Antibody recognition of a YgiT-type zinc finger protein

The site on this Chloroflexota YgiT-type zinc finger protein posed a problem of mixed chemistry. Acidic helical side chains lay near arginines, an aromatic ring and a backbone edge, so an antibody Fv had to satisfy opposite charges while also burying surface. All structures and binding effects below came from computed models of the complex, not from measurement.

Target: MNEHVCRTCGGPLEAQRVTRLQQYAGHWYLIENVPALVCRQCGEQYFTPDAHDLVVDLVSGGGEPVRTEMVAVYDAERSST

Starting Fv: VH: DVQLQESGPSLVKPSQTLSLTCSVTGDSKKKIFWSWIRKFPGNRLEYMGYVKHSGSTDYNPSLKSRISITRDTSKNQYYLDLNSVTTEDTATYYCANLARYYWGQGTLVTVSA VL: DIVLTQSPATLSVTPGNSVSLSCRASQSVDDELHWYQQKSHESPRLLIKYAKYRASGIPSRFRGRGRGTRFRLSINSVETEDFGMYFCQQMTGGPFTFGGGTKLEIK

Here is the predicted structure of the unmutated complex.
Amino acid sequence: MNEHVCRTCGGPLEAQRVTRLQQYAGHWYLIENVPALVCRQCGEQYFTPDAHDLVVDLVSGGGEPVRTEMVAVYDAERSST
Amino acid sequence: DVQLQESGPSLVKPSQTLSLTCSVTGDSKKKIFWSWIRKFPGNRLEYMGYVKHSGSTDYNPSLKSRISITRDTSKNQYYLDLNSVTTEDTATYYCANLARYYWGQGTLVTVSA
Amino acid sequence: DIVLTQSPATLSVTPGNSVSLSCRASQSVDDELHWYQQKSHESPRLLIKYAKYRASGIPSRFRGRGRGTRFRLSINSVETEDFGMYFCQQMTGGPFTFGGGTKLEIK
């Protein structure tokens, strides 16, 4: 695997820490500072298996949330009254 | 290494409660969550639910009225209770940690008069 | 529920030939799809995690690909120990679900 080029556009990849929105067990979680390779050209993000496992460990009870936030949920099919 | 072992009766009568224990051995410093999965005759797998280290649970809605998953952290044991069983609950039951991909050996439970 | 549909249900192959198994999700699971192998009288064994990453000790003849709703597991040059059941699995939605399985059998 060539970890220096984006598989979507061929652009260069840069190591960054990103905020990841994760759905797990039907719930949404926001995970800050996740290691990623980010394409400088198109912005595509790539996560290693270790980064994936880190995220799953956190949301499955291996860590404590630093905060919780209320999130409004809308249904586009219920916009009429 | 972490090892999981299911134990409990192999035969349960209809309308009774199926009760199984999962015993976890080995060096597991993370107690994230522990799941029960069952495999029906015909090879269909069904996720039943999990219990987190905190005691919080998540159950498959198809079983919500009949299932209870609990734990005893001092014994490192996790329990499945399935109420009001029928012959359709005949399956091989596994405990597992799906986040770490550990599975027990499975135990066949037959529900029969 | 996120439904995982595997096809074909049964795949007959002569050892040495290659096969491809399909898993289709009813809604996107991004790349968070896992593949398991289960032989008779054994527990499920993780093959591929996150669509494409082989688990420790899995031979390179097993390869996964896909993203979103369409996933494939390829087995190049099938060996006799590869016969058994194959399942895909997701943990994005609640409840967690498995595909219905593909039985890989000798032709």

Numbering is sequential along each chain. Antibody residues are marked VH or VL, and unmarked residues belong to the target. Each mutant was built on and compared with the reference, the best design up to then.

1. VL Y53F + VL T92V was predicted to be beneficial and became the reference. VL Phe53 in CDR-L2 rested against Pro49, as the tyrosine had. VL Val92 in CDR-L3 kept the threonine's contact with Gln23 and its main-chain hydrogen bonds to Ala25 and Gly26. Each mutation removed a hydroxyl, perhaps easing burial, but the unchanged contacts did not explain the gain.

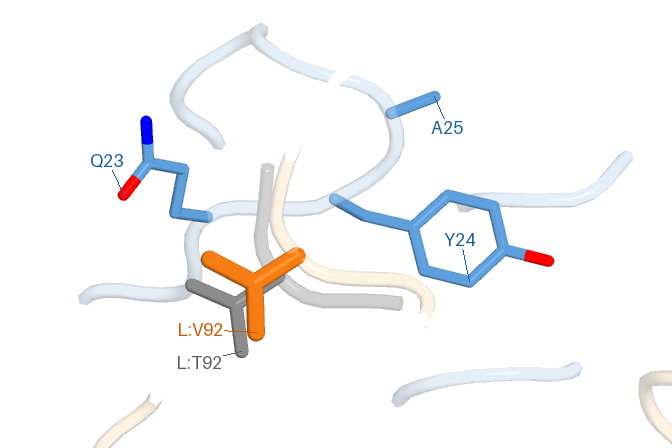
VL T92V beside Gln23, Tyr24 and Ala25, with the old side chain gray, the new one orange and target residues blue. These views use one predicted model apiece and draw its polar contacts as dashes; the text goes by what most predictions agree on, which may be fewer bonds.

2. VH F33E + VL D31E was predicted to bind more tightly, and both mutations were kept. In CDR-H1, VH Glu33 preserved the phenylalanine's packing against Tyr24 and Ser60 and added a hydrogen bond to Tyr24, plausibly using its carboxylate to accept from the phenol. VL residue 31 in CDR-L1 stayed peripheral, grazing His52 but no longer Arg20.

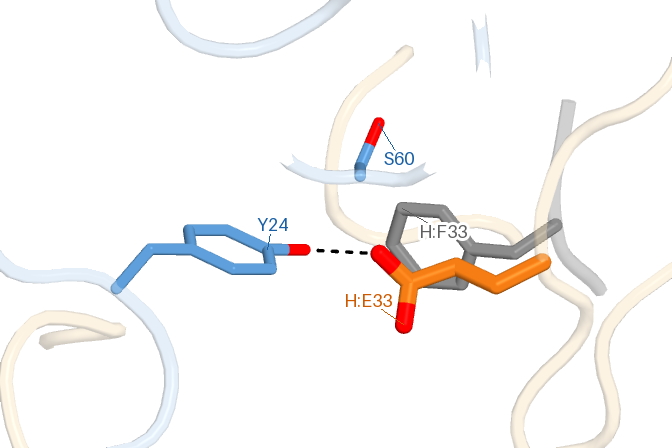
VH F33E with Tyr24 and Ser60.

3. VH K52P + VH R100N + VL Y50L was predicted to be strongly deleterious and was dropped. VH Asn100 in CDR-H3 could not replace the arginine's salt bridge to Asp57. VL Leu50 lay against Pro49 and His52, without the tyrosine's hydrogen bond to Asp53 or its packing against Asp53 and Val56. VH Pro52 lost the lysine's faint contacts, and framework VL Arg67 parted from Glu44. The cost could not be assigned to any one mutation.

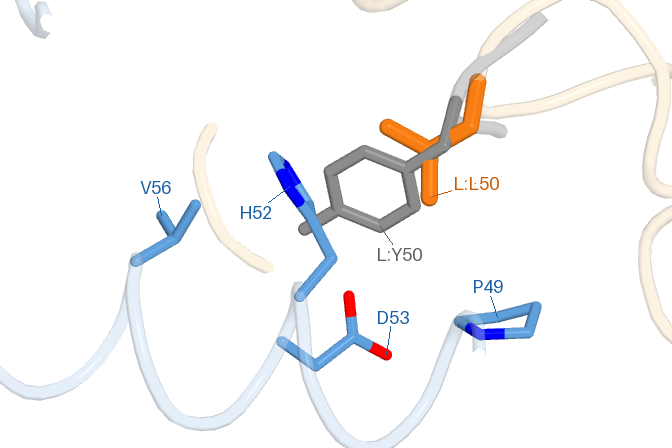
VL Y50L with Pro49, His52, Asp53 and Val56.

4. VL Y50F + VL F53P was less likely to bind, by the model, so the reference stood. VL Phe50 still covered His52, Asp53 and Val56 but had no hydroxyl to offer Asp53. VL Pro53 maintained contact with Pro49, while the VL Arg67 bridge to Glu44 broke. The missing hydroxyl may have mattered, although proline could also have strained CDR-L2.

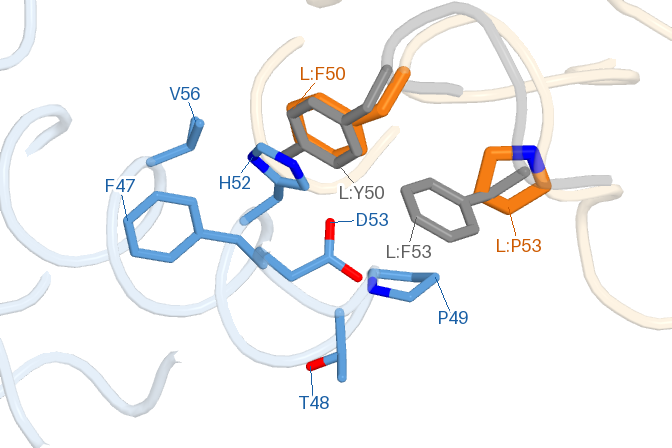
VL Y50F + VL F53P near Pro49, His52, Asp53 and Val56.

5. VH R100K + VH Y101F + VL K52E was predicted to be beneficial and was carried forward. VL Lys52 had sat near the like charge of Arg7, and glutamate turned that repulsion into a salt bridge, the likeliest source of the gain. VH Lys100 preserved the bridge to Asp57, while VH Phe101 gave up the tyrosine's hydrogen bond to Asp53. VL Glu31 also paired with Arg20 and settled against His52.

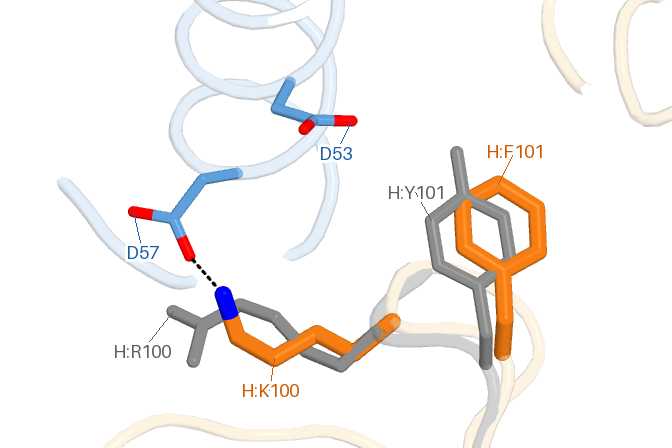
VH R100K + VH Y101F with Asp53 and Asp57.

6. VH F101Y + VL V92S + VL F96N was predicted to bind far more weakly and was discarded. VL Asn96 lost the phenylalanine's packing against Tyr24 and Ala25. VL Ser92 bonded through its main chain but no longer lay against Gln23, and VL Glu31 left Arg20. VH Tyr101 regained its hydrogen bond to Asp53, yet added polar contacts apparently could not replace the nonpolar surface lost from CDR-L3.

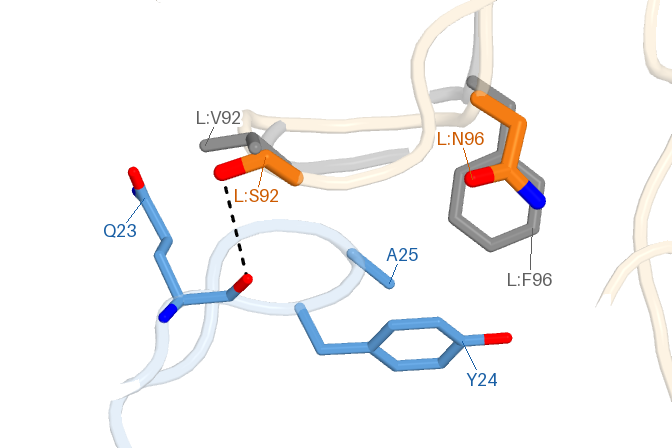
VL V92S + VL F96N with Gln23, Tyr24 and Ala25.

7. VL E32D + VL M91N was predicted to be neutral and was not retained. The shorter VL Asp32 still paired with Arg20 and added a hydrogen bond to Gln22, while VL Glu31 lost its own bridge to Arg20. VL Asn91 reproduced the methionine's contact with Tyr24 and main-chain bond to Ala25, suggesting some freedom of side chain there.

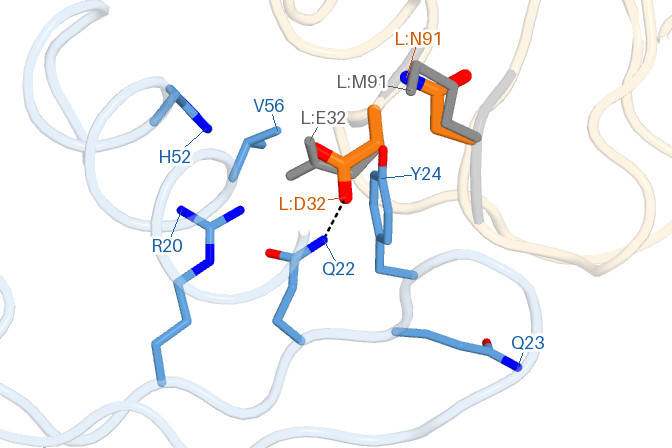
VL E32D + VL M91N near Arg20, Gln22 and Tyr24.

8. VL E32Y + VL Y50V + VL V92T was much less likely to bind, by the model, and was set aside. VL Tyr32 exchanged the Arg20 salt bridge for packing against Gln22, His52 and Val56 and a hydrogen bond to His52. The small VL Val50 reached only His52, abandoning Asp53 and Val56. VL Thr92 matched the valine's contacts, so the other two mutations were the likelier causes.

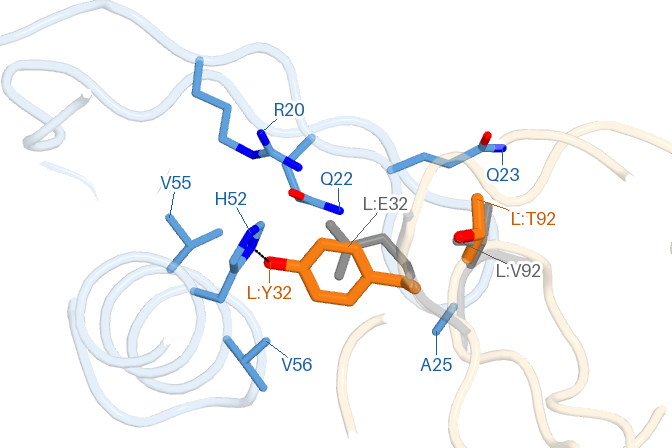
VL E32Y + VL V92T near Arg20, Gln22, Gln23 and His52.

9. VH K31S + VH E33H left predicted binding about the same, and the reference stayed. VH His33 kept the glutamate's hydrogen bond to Tyr24 and contact with Ser60, which suggested that hydrogen bonding mattered more there than negative charge. VH Ser31 lost only the lysine's glancing contact with Gly61 and Gly62.

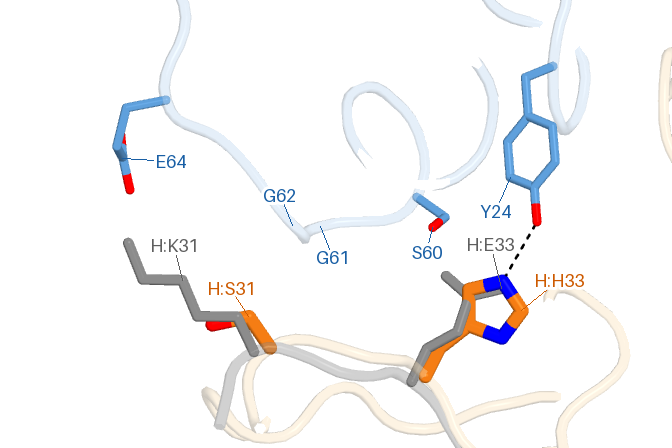
VH K31S + VH E33H near Tyr24, Ser60, Gly61 and Gly62.

10. VH K52R + VL K49I + VL Y50N was predicted to be deleterious and was not kept. Isoleucine at VL framework position 49 removed the salt bridge to Asp53, and VL Asn50 touched only His52. Asp53 thus lost both light-chain partners, which probably outweighed the new hydrogen bond from VH Arg52 in CDR-H2 to the Val59 backbone.

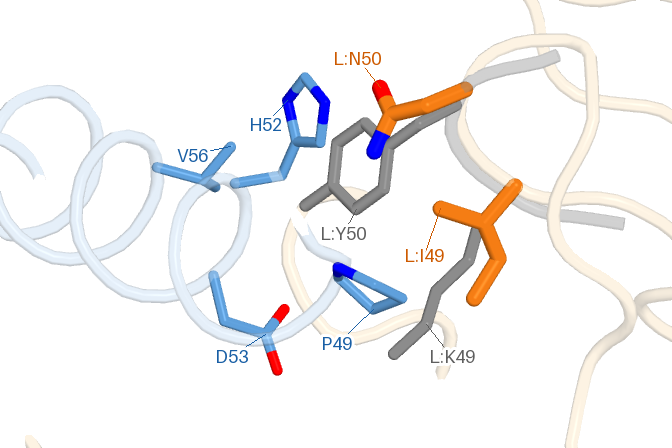
VL K49I + VL Y50N with Pro49, His52, Asp53 and Val56.

11. VH E33D + VL F53L was predicted to bind much more weakly and was dropped. One methylene shorter than glutamate, VH Asp33 missed Tyr24 in this pose and merely brushed Ser60 and Gly61. VL Leu53 still met Pro49. The lost hydrogen bond was the visible defect, though losing the aromatic ring may have contributed.

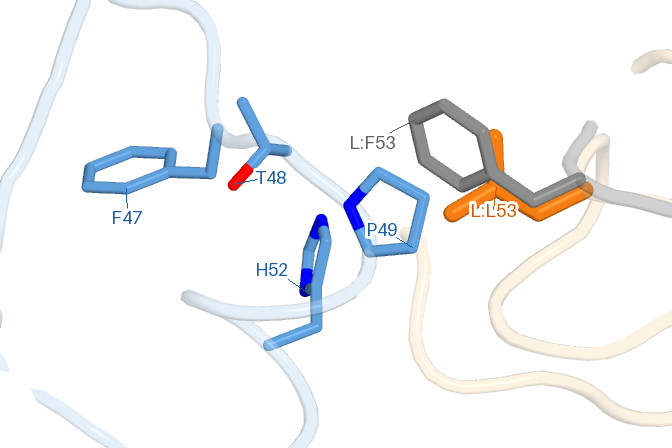
VL F53L near Phe47, Thr48, Pro49 and His52.

12. VH E33M + VL V92H was predicted to be deleterious, leaving the reference in place. VH Met33 lay against Tyr24 but lacked the glutamate's hydrogen bond and Ser60 contact. VL His92 kept the valine's contacts and added a hydrogen bond to Gln23, which apparently did not compensate.

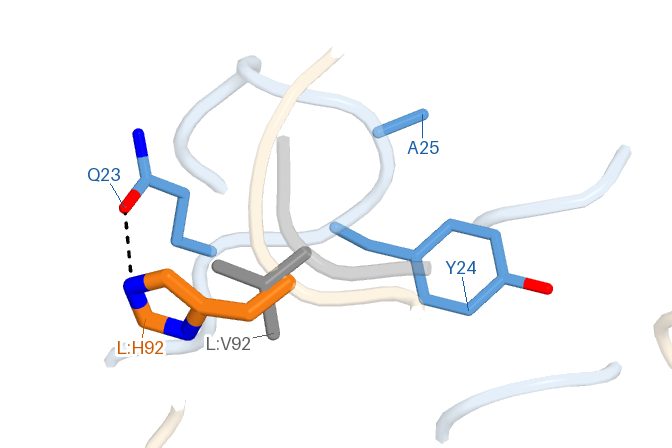
VL V92H with Gln23, Tyr24 and Ala25.

13. VH E33D + VL V92N + VL F96Y was predicted to be neutral and was not adopted. The Fv shifted, and here VH Asp33 did hydrogen-bond to Tyr24. VL Asn92 lost the main-chain bonds to Ala25 and Gly26, while VL Tyr96 traded packing for hydrogen bonds to Gln23 and the Ala25 backbone. VL Lys49 and VL Tyr50 lost their bonds to Asp53, perhaps offset by new CDR-H2 contacts with Ala25 and Val59.

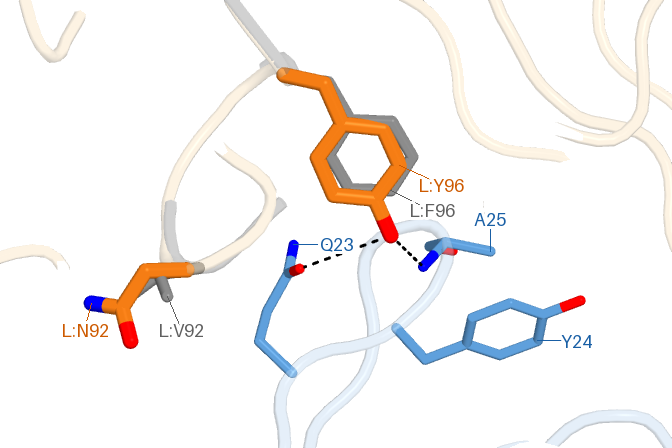
VL V92N + VL F96Y with Gln23, Tyr24 and Ala25, the old binder overlaid on the new pose.

14. VH K52R + VL E32D + VL G94S was predicted to bind more tightly and became the reference. Where lysine had scarcely made contact, VH Arg52 hydrogen-bonded to the Val59 backbone and lay along Ser60 and Gly61. VL Asp32 held Arg20 and added Gln22, and VL Ser94 filled out the glycine's slight contact with Ala25. Nearby, VH Lys31 gained a main-chain bond to Gly62, and VL Glu31 exchanged its Arg20 bridge for a hydrogen bond to His52. No mutation could be credited alone.

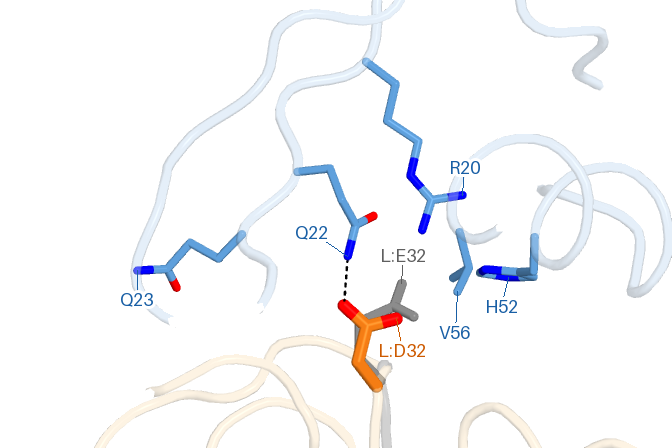
VL E32D near Arg20, Gln22, His52 and Val56.

15. VH E33L + VL Y50R + VL F96Y was far less likely to bind, by the model, and was discarded. The mutations altered the partners of Tyr24, Ala25 and Asp53 at once, but the complex was too uncertain for its contacts to be interpreted.

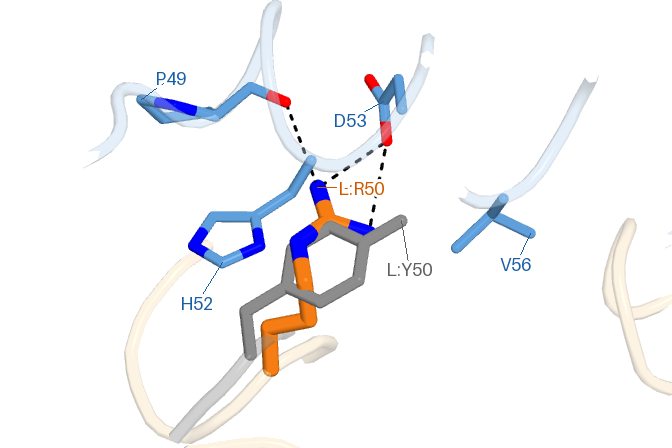
VL Y50R near Pro49, His52, Asp53 and Val56.

Mutant 14 was the best design overall, combining the mutations of mutants 1, 2, 5 and 14. Its interface was confidently modelled, and it was predicted to bind much more tightly than the starting Fv.

Final Fv: VH: DVQLQESGPSLVKPSQTLSLTCSVTGDSKKKIEWSWIRKFPGNRLEYMGYVRHSGSTDYNPSLKSRISITRDTSKNQYYLDLNSVTTEDTATYYCANLAKFYWGQGTLVTVSA VL: DIVLTQSPATLSVTPGNSVSLSCRASQSVDEDLHWYQQKSHESPRLLIKYAEFRASGIPSRFRGRGRGTRFRLSINSVETEDFGMYFCQQMVGSPFTFGGGTKLEIK

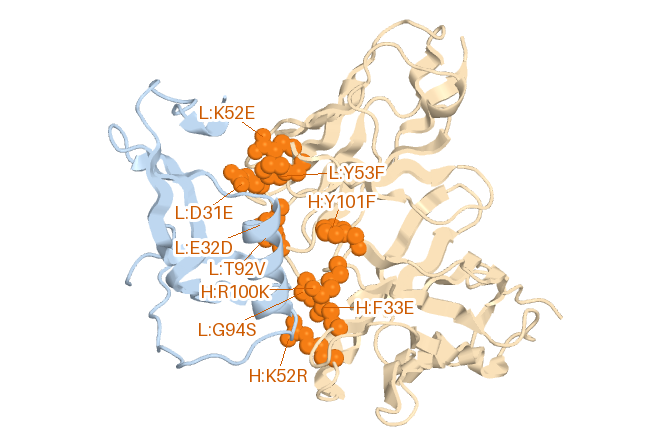
The final complex, with the target pale blue, the Fv pale orange and side chains differing from the start as orange spheres.

The predictions favored matching charge locally: VL Lys49 for Asp53, lysine or arginine at VH 100 for Asp57, and acids at VL 32 and VL 52 for Arg20 and Arg7. VL Arg67 and VH Lys31 added bridges to Glu44 and Glu64. Along the helix, they favored tyrosine at VL 50, both covering His52 and Val56 and bonding to Asp53, flanked by VL Phe53 at Pro49 and VH Arg52 at the Val59 backbone. Tyr24 was best served by a hydrogen-bonding partner with enough reach at VH 33, either glutamate or histidine. In CDR-L3, the models favored main-chain pairing through VL 91 and VL 92, supported by VL Val92 and an aromatic ring at VL 96.

The predictions argued against a positive charge beside Arg7, nonpolar residues at VH 33, small polar replacements for the CDR-L3 packing residues, and any tested substitute for VL Tyr50. Because the mutations always came in groups, each of these preferences remained an inference.